User: The target is a DUF2325 domain-containing protein from Lachnospiraceae: MSIVIIGGNERMVTRYENLCESYGCKAKVFVKENSSIKKKMGCPDLLLLFTNTVSHKMVMNASQEAKRNNIPIRRIHRASTAALQSVLEDIKGEEK

The starting binder is a nanobody, numbered sequentially along its chain: EVQLVESGGGLVQAGGSLRLSCVASGIILSDHRIAWYRQPPGNERDWVATIYRTKTYYADSVKGRFTVSRDNAKNTLYLQMNSLEPEDTATYYCWDVENDIWGQGTLVTVSS

Predicted structure:
């Protein structure tokens, strides 16, 4: 399962990636807006936005691209590993 | 300082079972997110399972066949592998996600 993460804290990129991989997901993280996100984003299985660290323009552009490609979006207010973990647990389903 | 050591790998016929161990030192396993990964010969590492606190998560390819458990007194994580298939042939690793520490791996070979 591939995930694109937009936003977050630059110092946390490896932690975001490792947390996703601990649930078998591969992550690409774009902390800052750049003109090539559309091209580099590809068609992931999930788009995840840390909305407190990104501009309204970034959110709108990413949402439009995801909608165009039928990519599910999850919006998270705080850029924390705890918040990312909650999304990953929901995606991977129920406890055994 | 922090070390993970896998053991229990070996040769087994298809349909058989093996139990892998991951012994930790320098951390308390019950406090950490620990994952099992495997690397088939000539391929990328594949996620197998994860345990965090009381919850376990499994890759679809191993659900119902593999079980993760933890013995806190021995600071040891186990992977019980049942109904083994040739596709399960790989080097198996345990990974402490918080510290980004991998064990050395233990080879499992499943013959047809």
């Amino acid at each position: 399962m591939s995930i694109v993460i937009i936003g977050g804290n630059e110092r946390m990129v490896t932690r975001y990636e490792n947390l996703c991989e601990s649930y078998g997901c591969k992550a690409k993280v774009f902390v800052k807006e750049n003109s090539s996100i559309k091209k580099k984003m590809g068609c992931p299985d999930l788009l995840l936005l840390f909305t407190n660290t990104v501009s309204h323009k970034m959110v709108m552009n990413a949402s439009q691209e995801a909608k165009r490609n039928n990519i599910p979006i999850r919006r998270i207010h705080r850029a924390s590993t705890a918040a990312l973990q909650s999304v990953l647990e929901d995606i991977k389903g129920e406890e055994k | 300082e922090v070390q993970l050591v896998e053991s229990g790998g070996g040769l087994v016929q298809a349909g058989g079972s093996l139990r892998l161990s991951c012994v930790a030192s320098g951390i308390i396993l019950s406090d950490h997110r620990i994952a099992w990964y495997r690397q088939p010969p000539g391929n990328e590492r594949d996620w197998v399972a994860t345990i965090y606190r009381t919850k376990t998560y499994y890759a679809d390819s191993v659900k119902g066949r593999f079980t993760v458990s933890r013995d806190n007194a021995k600071n040891t994580l186990y992977l019980q592998m049942n109904s083994l298939e040739p596709e399960d042939t790989a080097t198996y690793y345990c990974w402490d996600v918080e510290n980004d520490i991998w064990g050395q791996g233990t080879l499992v070979t499943v013959s047809s």

Model: Every structure and binding outcome here is computed, and none is measured.

User: In the binder, CDR1 Arg33 lies against target Leu19 and Ser22 and hydrogen-bonds to Tyr23 and Gln85, while CDR2 Tyr57 rests on target Tyr23 and Glu89. Tell me whether R33G+Y57R improves affinity.

Model: No, predicted affinity drops sharply, and no reliable binding pose emerges. Losing either the arginine's hydrogen bonds or the tyrosine's ring could be responsible. The starting sequence remains the working design.

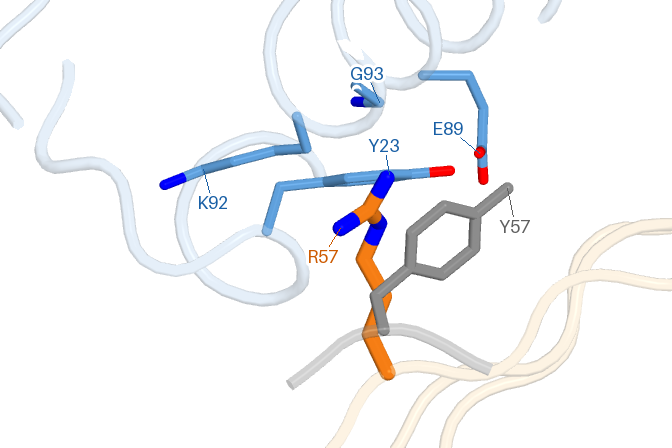
Y57R near target Tyr23, Glu89 and Lys92, with the old side chain gray, the new one orange and target residues blue. The close-ups each come from a single predicted structure, whose polar contacts are dashed; only those that persist from model to model count as bonds in the text.

User: CDR3 Trp95 covers Asn18, Glu21 and Ser22 on a target helix. Would W95H disrupt binding?

Model: No, it enhances predicted binding and joins the working design. His95 only grazes target Asn18, while binder Thr50 gains contact with target Ser22. Binder Tyr37, Glu44 and Tyr52 lose, respectively, a hydrogen bond, a salt bridge and close packing. These contacts do not readily explain the gain.

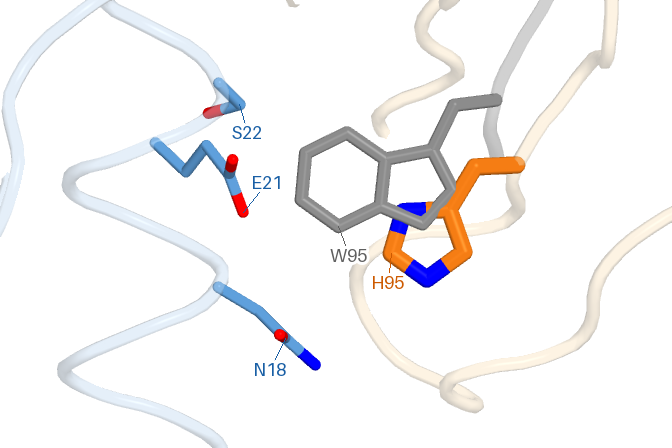
W95H beside target Asn18, Glu21 and Ser22.

User: CDR2 Tyr52 now just brushes target Gln85, and CDR3 Val97 sits against target Asn18 and Ser22. Characterise the effect of Y52S+V97W.

Model: Favourable: modelled binding improves, and both changes carry forward. The binder shifts, with Ser52 hydrogen-bonding to target Glu94. Trp97 spreads over target Arg15, Asn18, Leu19 and Thr81 and forms backbone-involving hydrogen bonds with Arg15.

Binder Arg33 trades target Leu19 and Gln85 for a Glu94 salt bridge and a hydrogen bond to the Ser22 backbone. In the framework, Tyr37 gains a hydrogen bond to target Glu21, while Trp47 loses one to target Ser22. The broad indole probably covers surface that valine cannot reach, and serine may make room for Glu94, but neither change is isolated.

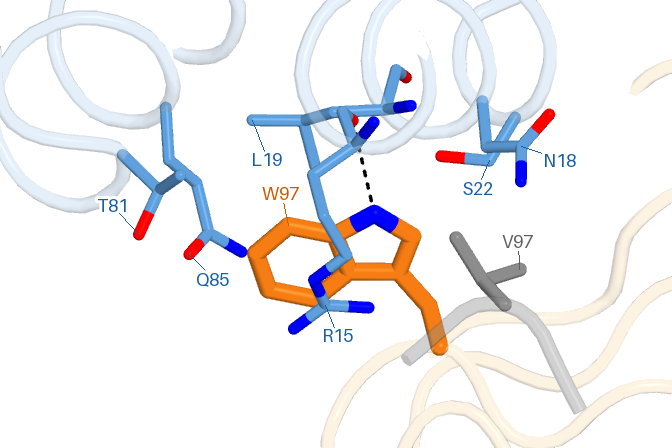
V97W among target Arg15, Asn18, Leu19 and Thr81.

User: Besides binder Ser52 bonding to target Glu94, CDR2 Thr54 grazes target Glu94 and Glu95, and CDR3 Asp100 rests against target Arg15. Does S52G+T54I+D100N reduce affinity?

Model: Yes, computed affinity seems to decrease greatly, with no dependable pose, so the working design stands. The mutant loses hydroxyls near the acidic loop and a negative charge beside target Arg15, any of which might matter.

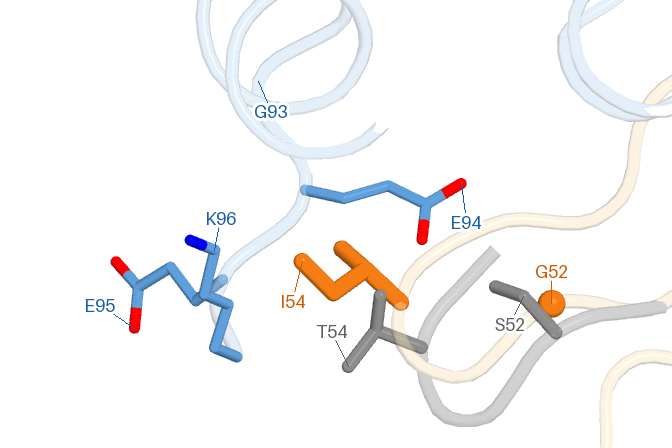
T54I+S52G overlaid on the earlier pose, near target Glu94 and Glu95.

User: CDR2 Lys55 hydrogen-bonds to the backbone of target Lys92 and Gly93 and leans on Glu94. Does K55H improve affinity?

Model: No, predicted affinity drops steeply and the pose becomes uncertain, so the mutant is set aside. Histidine is shorter and mostly uncharged, and in this sequence context the lysine's reach to the loop backbone may matter.

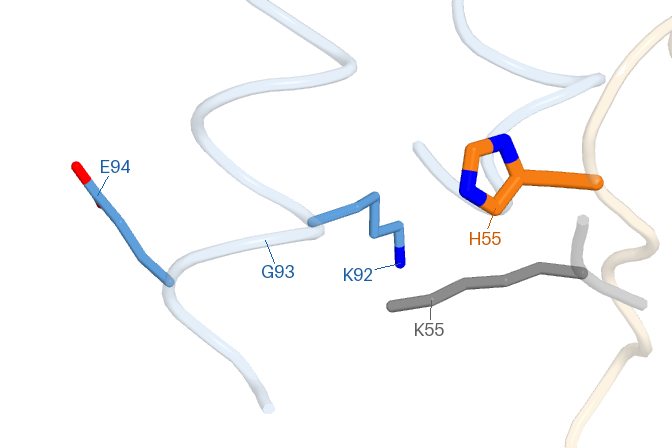
K55H beside target Lys92, Gly93 and Glu94.

User: Binder Arg33 bonds to target Ser22, Tyr23 and Glu94, while binder Thr54 skims the acidic loop and Asp100 meets target Arg15. Would R33H+T54Y+D100E disrupt binding?

Model: Yes, modelled binding is severely disrupted, without a credible pose, and nothing is kept. Histidine probably cannot span helix and loop as arginine does, though the other changes may contribute.

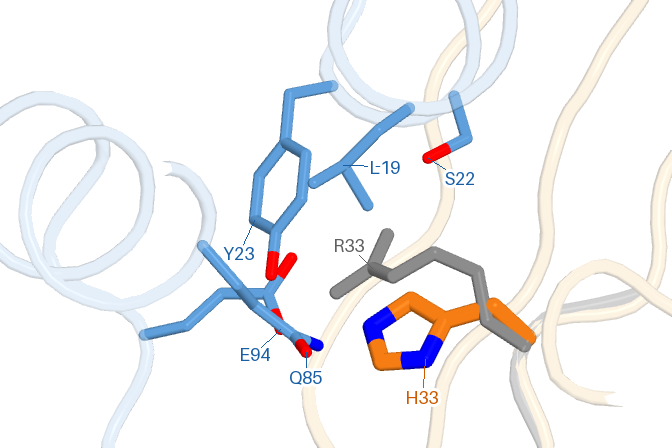
R33H overlaid on the earlier pose, near target Ser22, Tyr23 and Glu94.

User: In CDR2, Arg53 brushes target Lys96 and Thr54 brushes target Glu94 and Glu95. Binder Tyr57 lies against target Tyr23, Lys92 and Glu94, hydrogen-bonding to the last. Characterise R53Q+T54S+Y57S.

Model: Unfavourable: predicted binding suffers badly, with no settled pose, and the working design stays. Tyr57 has the most contact to lose, making it the likeliest cause, though this mutant cannot prove that.

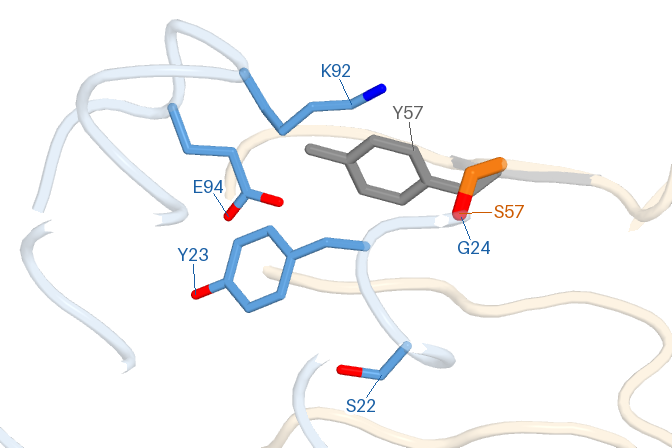
Y57S overlaid on the earlier pose, near target Tyr23, Lys92 and Glu94.

User: Binder Asp100 touches only target Arg15. Does D100L reduce affinity?

Model: Yes, expected affinity seems to fall a long way, leaving no trustworthy pose, so Asp100 stays. Although no salt bridge is modelled, its negative charge plausibly suits the arginine better than a hydrocarbon side chain does.

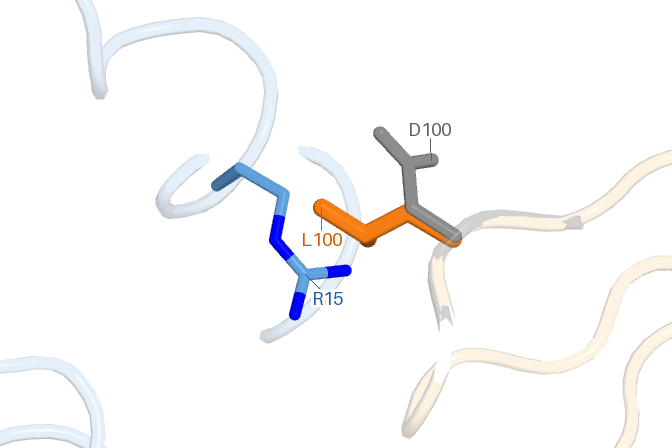
D100L overlaid on the earlier pose, beside target Arg15.

User: Binder Arg33 and Tyr57 both touch target Tyr23 and Glu94, with binder Thr54 at the loop's edge. Tell me whether R33Y+T54I+Y57I improves affinity.

Model: No, computed affinity drops heavily, and the mutant, lacking a reliable pose, is discarded. Tyrosine cannot supply the arginine's salt bridge, nor isoleucine the tyrosine's hydrogen bond, so the hold on target Glu94 probably weakens.

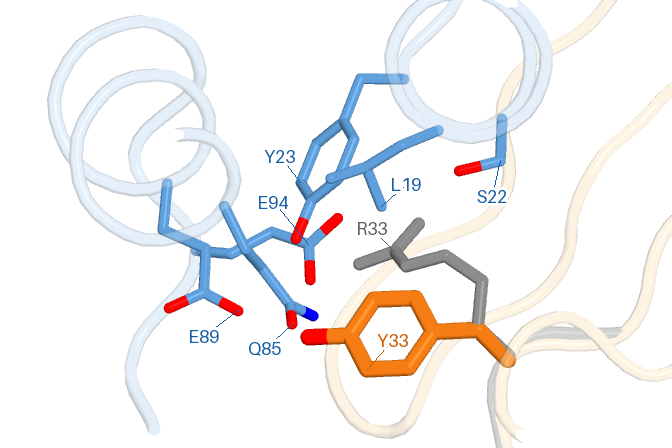
R33Y overlaid on the earlier pose, near target Ser22, Tyr23 and Glu94.

User: Would Y57S alone, removing the binder's ring from target Tyr23, Lys92 and Glu94, disrupt binding?

Model: Yes, predicted binding is badly disrupted and no clear pose remains, so Tyr57 is retained. Serine keeps a hydroxyl, which suggests that the ring's surface and reach are what count.

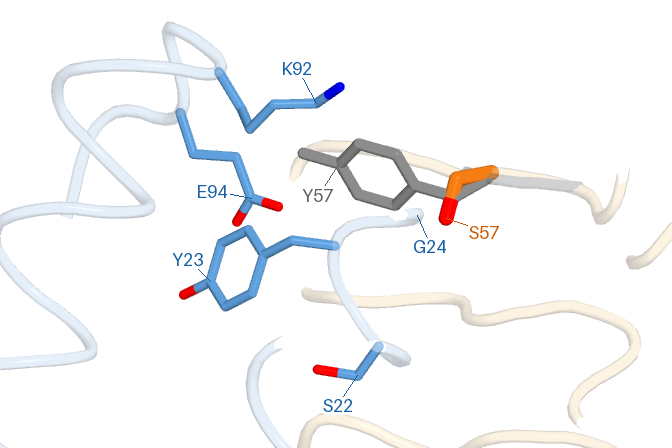
Y57S overlaid on the earlier pose, among target Tyr23, Gly24, Lys92 and Glu94.

User: Binder Tyr57 hydrogen-bonds to target Glu94, and binder Asp100 adjoins target Arg15. Characterise Y57W+D100Y.

Model: Unfavourable: modelled binding suffers greatly, with no convincing pose, and neither change is kept. Tryptophan is aromatic but bulkier and lacks the hydroxyl, while Tyr100 removes a charge. Either could be at fault.

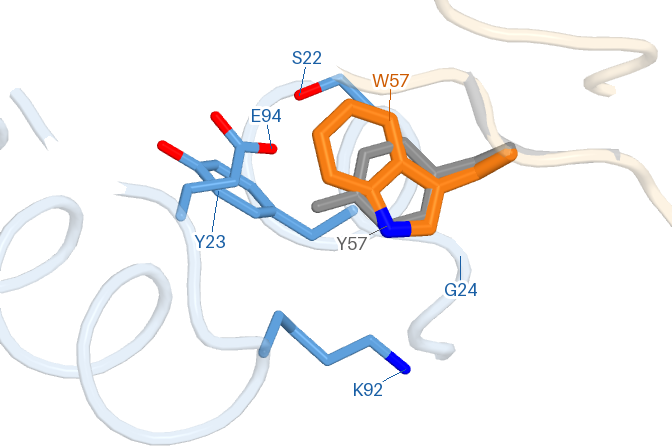
Y57W overlaid on the earlier pose, near target Tyr23, Lys92 and Glu94.

User: Binder Ser52 bonds to target Glu94, and binder Lys55 to the backbone just before it. Does S52R+K55V reduce affinity?

Model: Yes, predicted affinity seems to plunge, and the pose is unresolved, so the working design holds. Arginine may crowd the serine's site despite its complementary charge, and valine's side chain cannot hydrogen-bond to the loop.

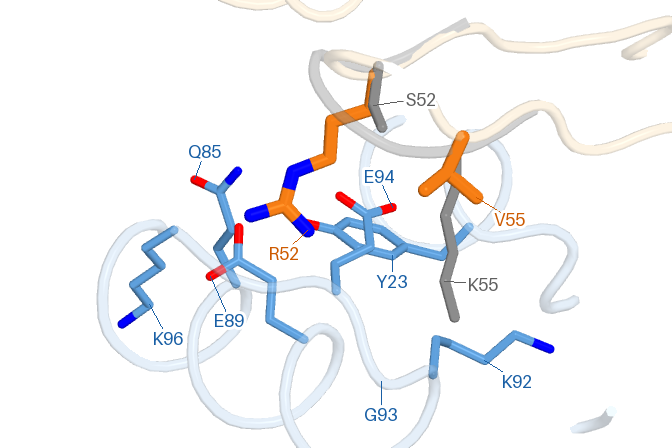
K55V+S52R overlaid on the earlier pose, near target Lys92, Gly93 and Glu94.

User: Binder Lys55 and Tyr57 both engage target Lys92 and Glu94. Does K55N+Y57W improve affinity?

Model: No, computed affinity drops sharply, without a dependable pose, and the mutant is dropped. Both changes could disturb hydrogen bonds to the same loop, but their effects cannot be separated.

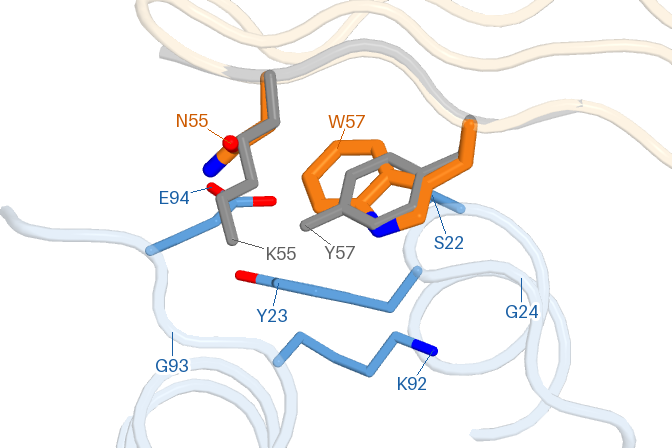
Y57W+K55N overlaid on the earlier pose, near target Tyr23, Lys92, Gly93 and Glu94.

User: Binder Thr54 makes only glancing contact with target Glu94 and Glu95. Would T54N disrupt binding?

Model: Yes, modelled binding is severely disrupted, with no assured pose, so Thr54 stays. Such light contacts do not explain this, though threonine's branched side chain might help shape CDR2.

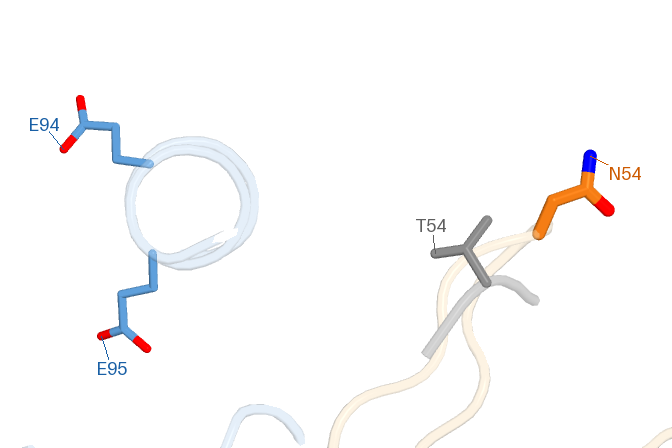
T54N beside target Glu94 and Glu95.

User: Binder Ser52 and Tyr57 bond to target Glu94, while binder Trp97 covers target Arg15, Asn18, Leu19 and Thr81. Characterise S52Y+Y57E+W97A.

Model: Unfavourable: predicted binding suffers heavily, no firm pose appears, and nothing carries forward. Alanine removes the indole while the other changes add bulk and negative charge near target Glu94, so both ends of the interface probably weaken.

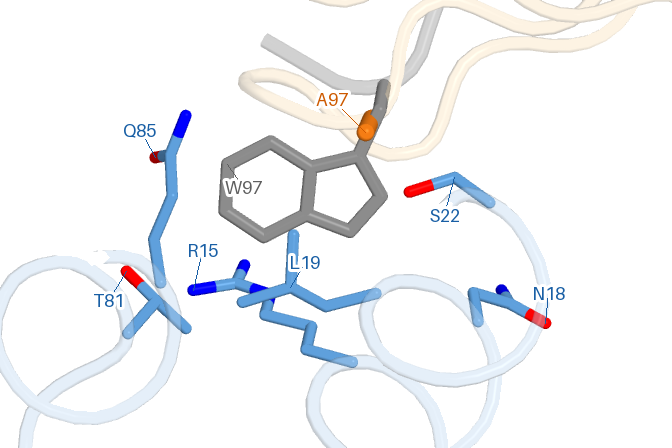
W97A among target Arg15, Asn18, Leu19 and Thr81.

User: Does Y57E alone, replacing the ring against target Tyr23, Lys92 and Glu94, reduce affinity?

Model: Yes, expected affinity seems to decrease greatly, with the pose in doubt, and Tyr57 remains. Glutamate could in principle pair with target Lys92, but lost aromatic packing and repulsion from Glu94 likely outweigh that.

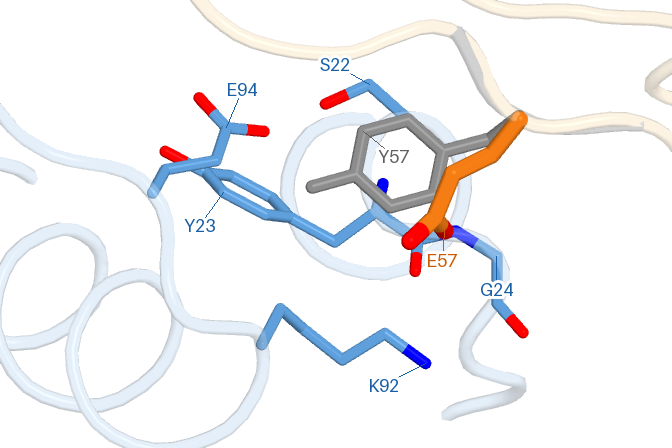
Y57E overlaid on the earlier pose, near target Tyr23, Lys92 and Glu94.

User: CDR2 Thr50 touches target Ser22 and bonds to its backbone. Binder Lys55 bonds to the backbone of target Lys92 and Gly93, and CDR3 Asn99 has no consistent target contact. Tell me whether T50S+K55H+N99L improves affinity.

Model: Yes, predicted affinity improves, and this becomes the working design. Ser50 still touches target Ser22 but bonds to the Glu21 backbone instead. His55 rests on target Glu94 without the lysine's hydrogen bonds, and Leu99 finds no lasting partner. Since K55H alone fares so poorly, T50S, N99L or both apparently compensate. The smaller serine might settle better against the helix, but that is untested alone.

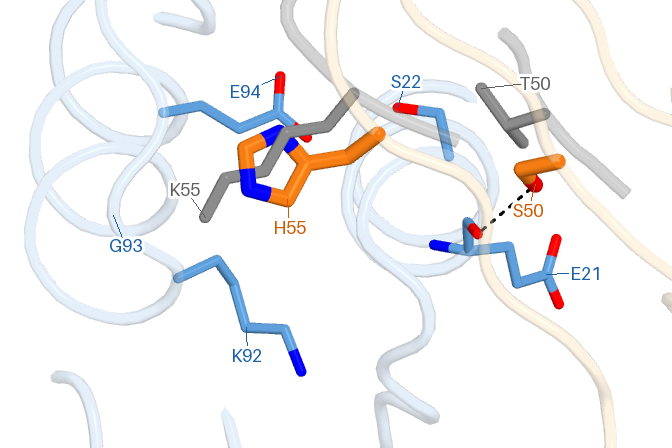
K55H+T50S near target Glu21, Ser22, Lys92 and Glu94.

User: Binder Arg33 links target Ser22 and Tyr23 to Glu94, and binder Trp97 covers the patch around target Arg15 and Leu19. Would R33N+W97S disrupt binding?

Model: Yes, computed binding is severely disrupted, with no credible pose, so both original residues stay. Short, neutral side chains probably cannot replace the salt bridge or the broad packing.

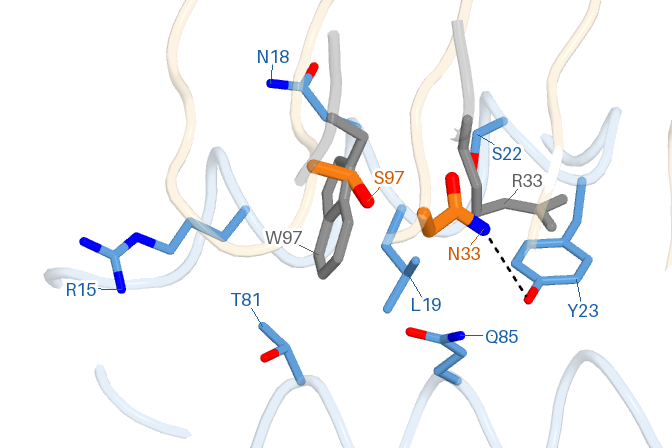
W97S+R33N near target Arg15, Leu19, Ser22 and Tyr23.

User: Binder Ser50 bonds to the backbone of target Glu21, and binder Asp100 lies against target Arg15. Characterise S50A+D100E.

Model: Unfavourable: predicted binding suffers greatly, the pose is unreliable, and the working design is unchanged. Alanine lacks the bonding hydroxyl, while glutamate keeps the charge but may hold it too far out. Either could explain the loss.

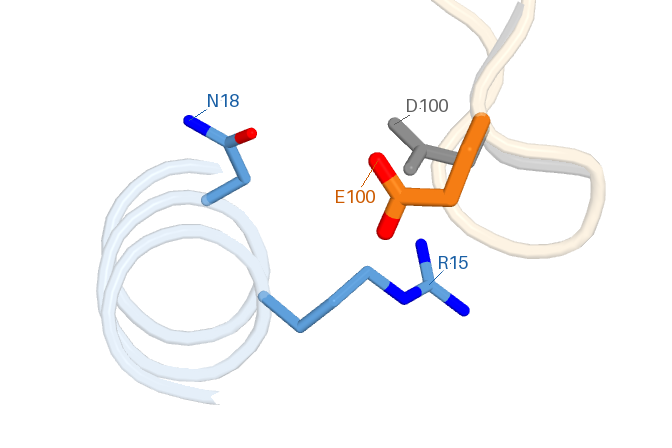
D100E overlaid on the earlier pose, near target Arg15 and Asn18.

User: Which design is best overall, and what does this target want?

Model: The best carries T50S+Y52S+K55H+W95H+V97W+N99L and is predicted to bind far better than the start, with a confidently modelled interface: EVQLVESGGGLVQAGGSLRLSCVASGIILSDHRIAWYRQPPGNERDWVASISRTHTYYADSVKGRFTVSRDNAKNTLYLQMNSLEPEDTATYYCHDWELDIWGQGTLVTVSS

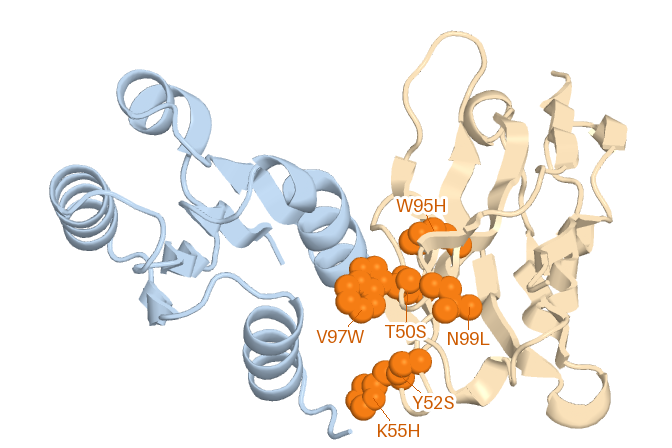
The final complex, with the target pale blue, the binder pale orange and side chains that differ from the start as orange spheres.

The predictions favor a binder that holds both the target helix from Arg15 to Tyr23 and the loop around Glu94. Binder Arg33 and Tyr57 span the two, one with a long, positive side chain and the other with a hydroxyl-bearing ring. A large aromatic at 97 covers the patch around target Leu19, and Asp100 puts a short acid beside target Arg15. Small hydroxyl residues at 50 and 52 bond to the target's Glu21 backbone and Glu94, while framework Tyr37 and Trp47 also hold Glu21. Histidine is preferred to tryptophan at 95, but is accepted at 55 only alongside other changes.

Single changes argue against serine or glutamate at 57, leucine at 100 and asparagine at 54, even though Thr54 hardly meets the target. Replacing Arg33 or shrinking Trp97 also looks unfavourable, although that evidence comes only from combined changes.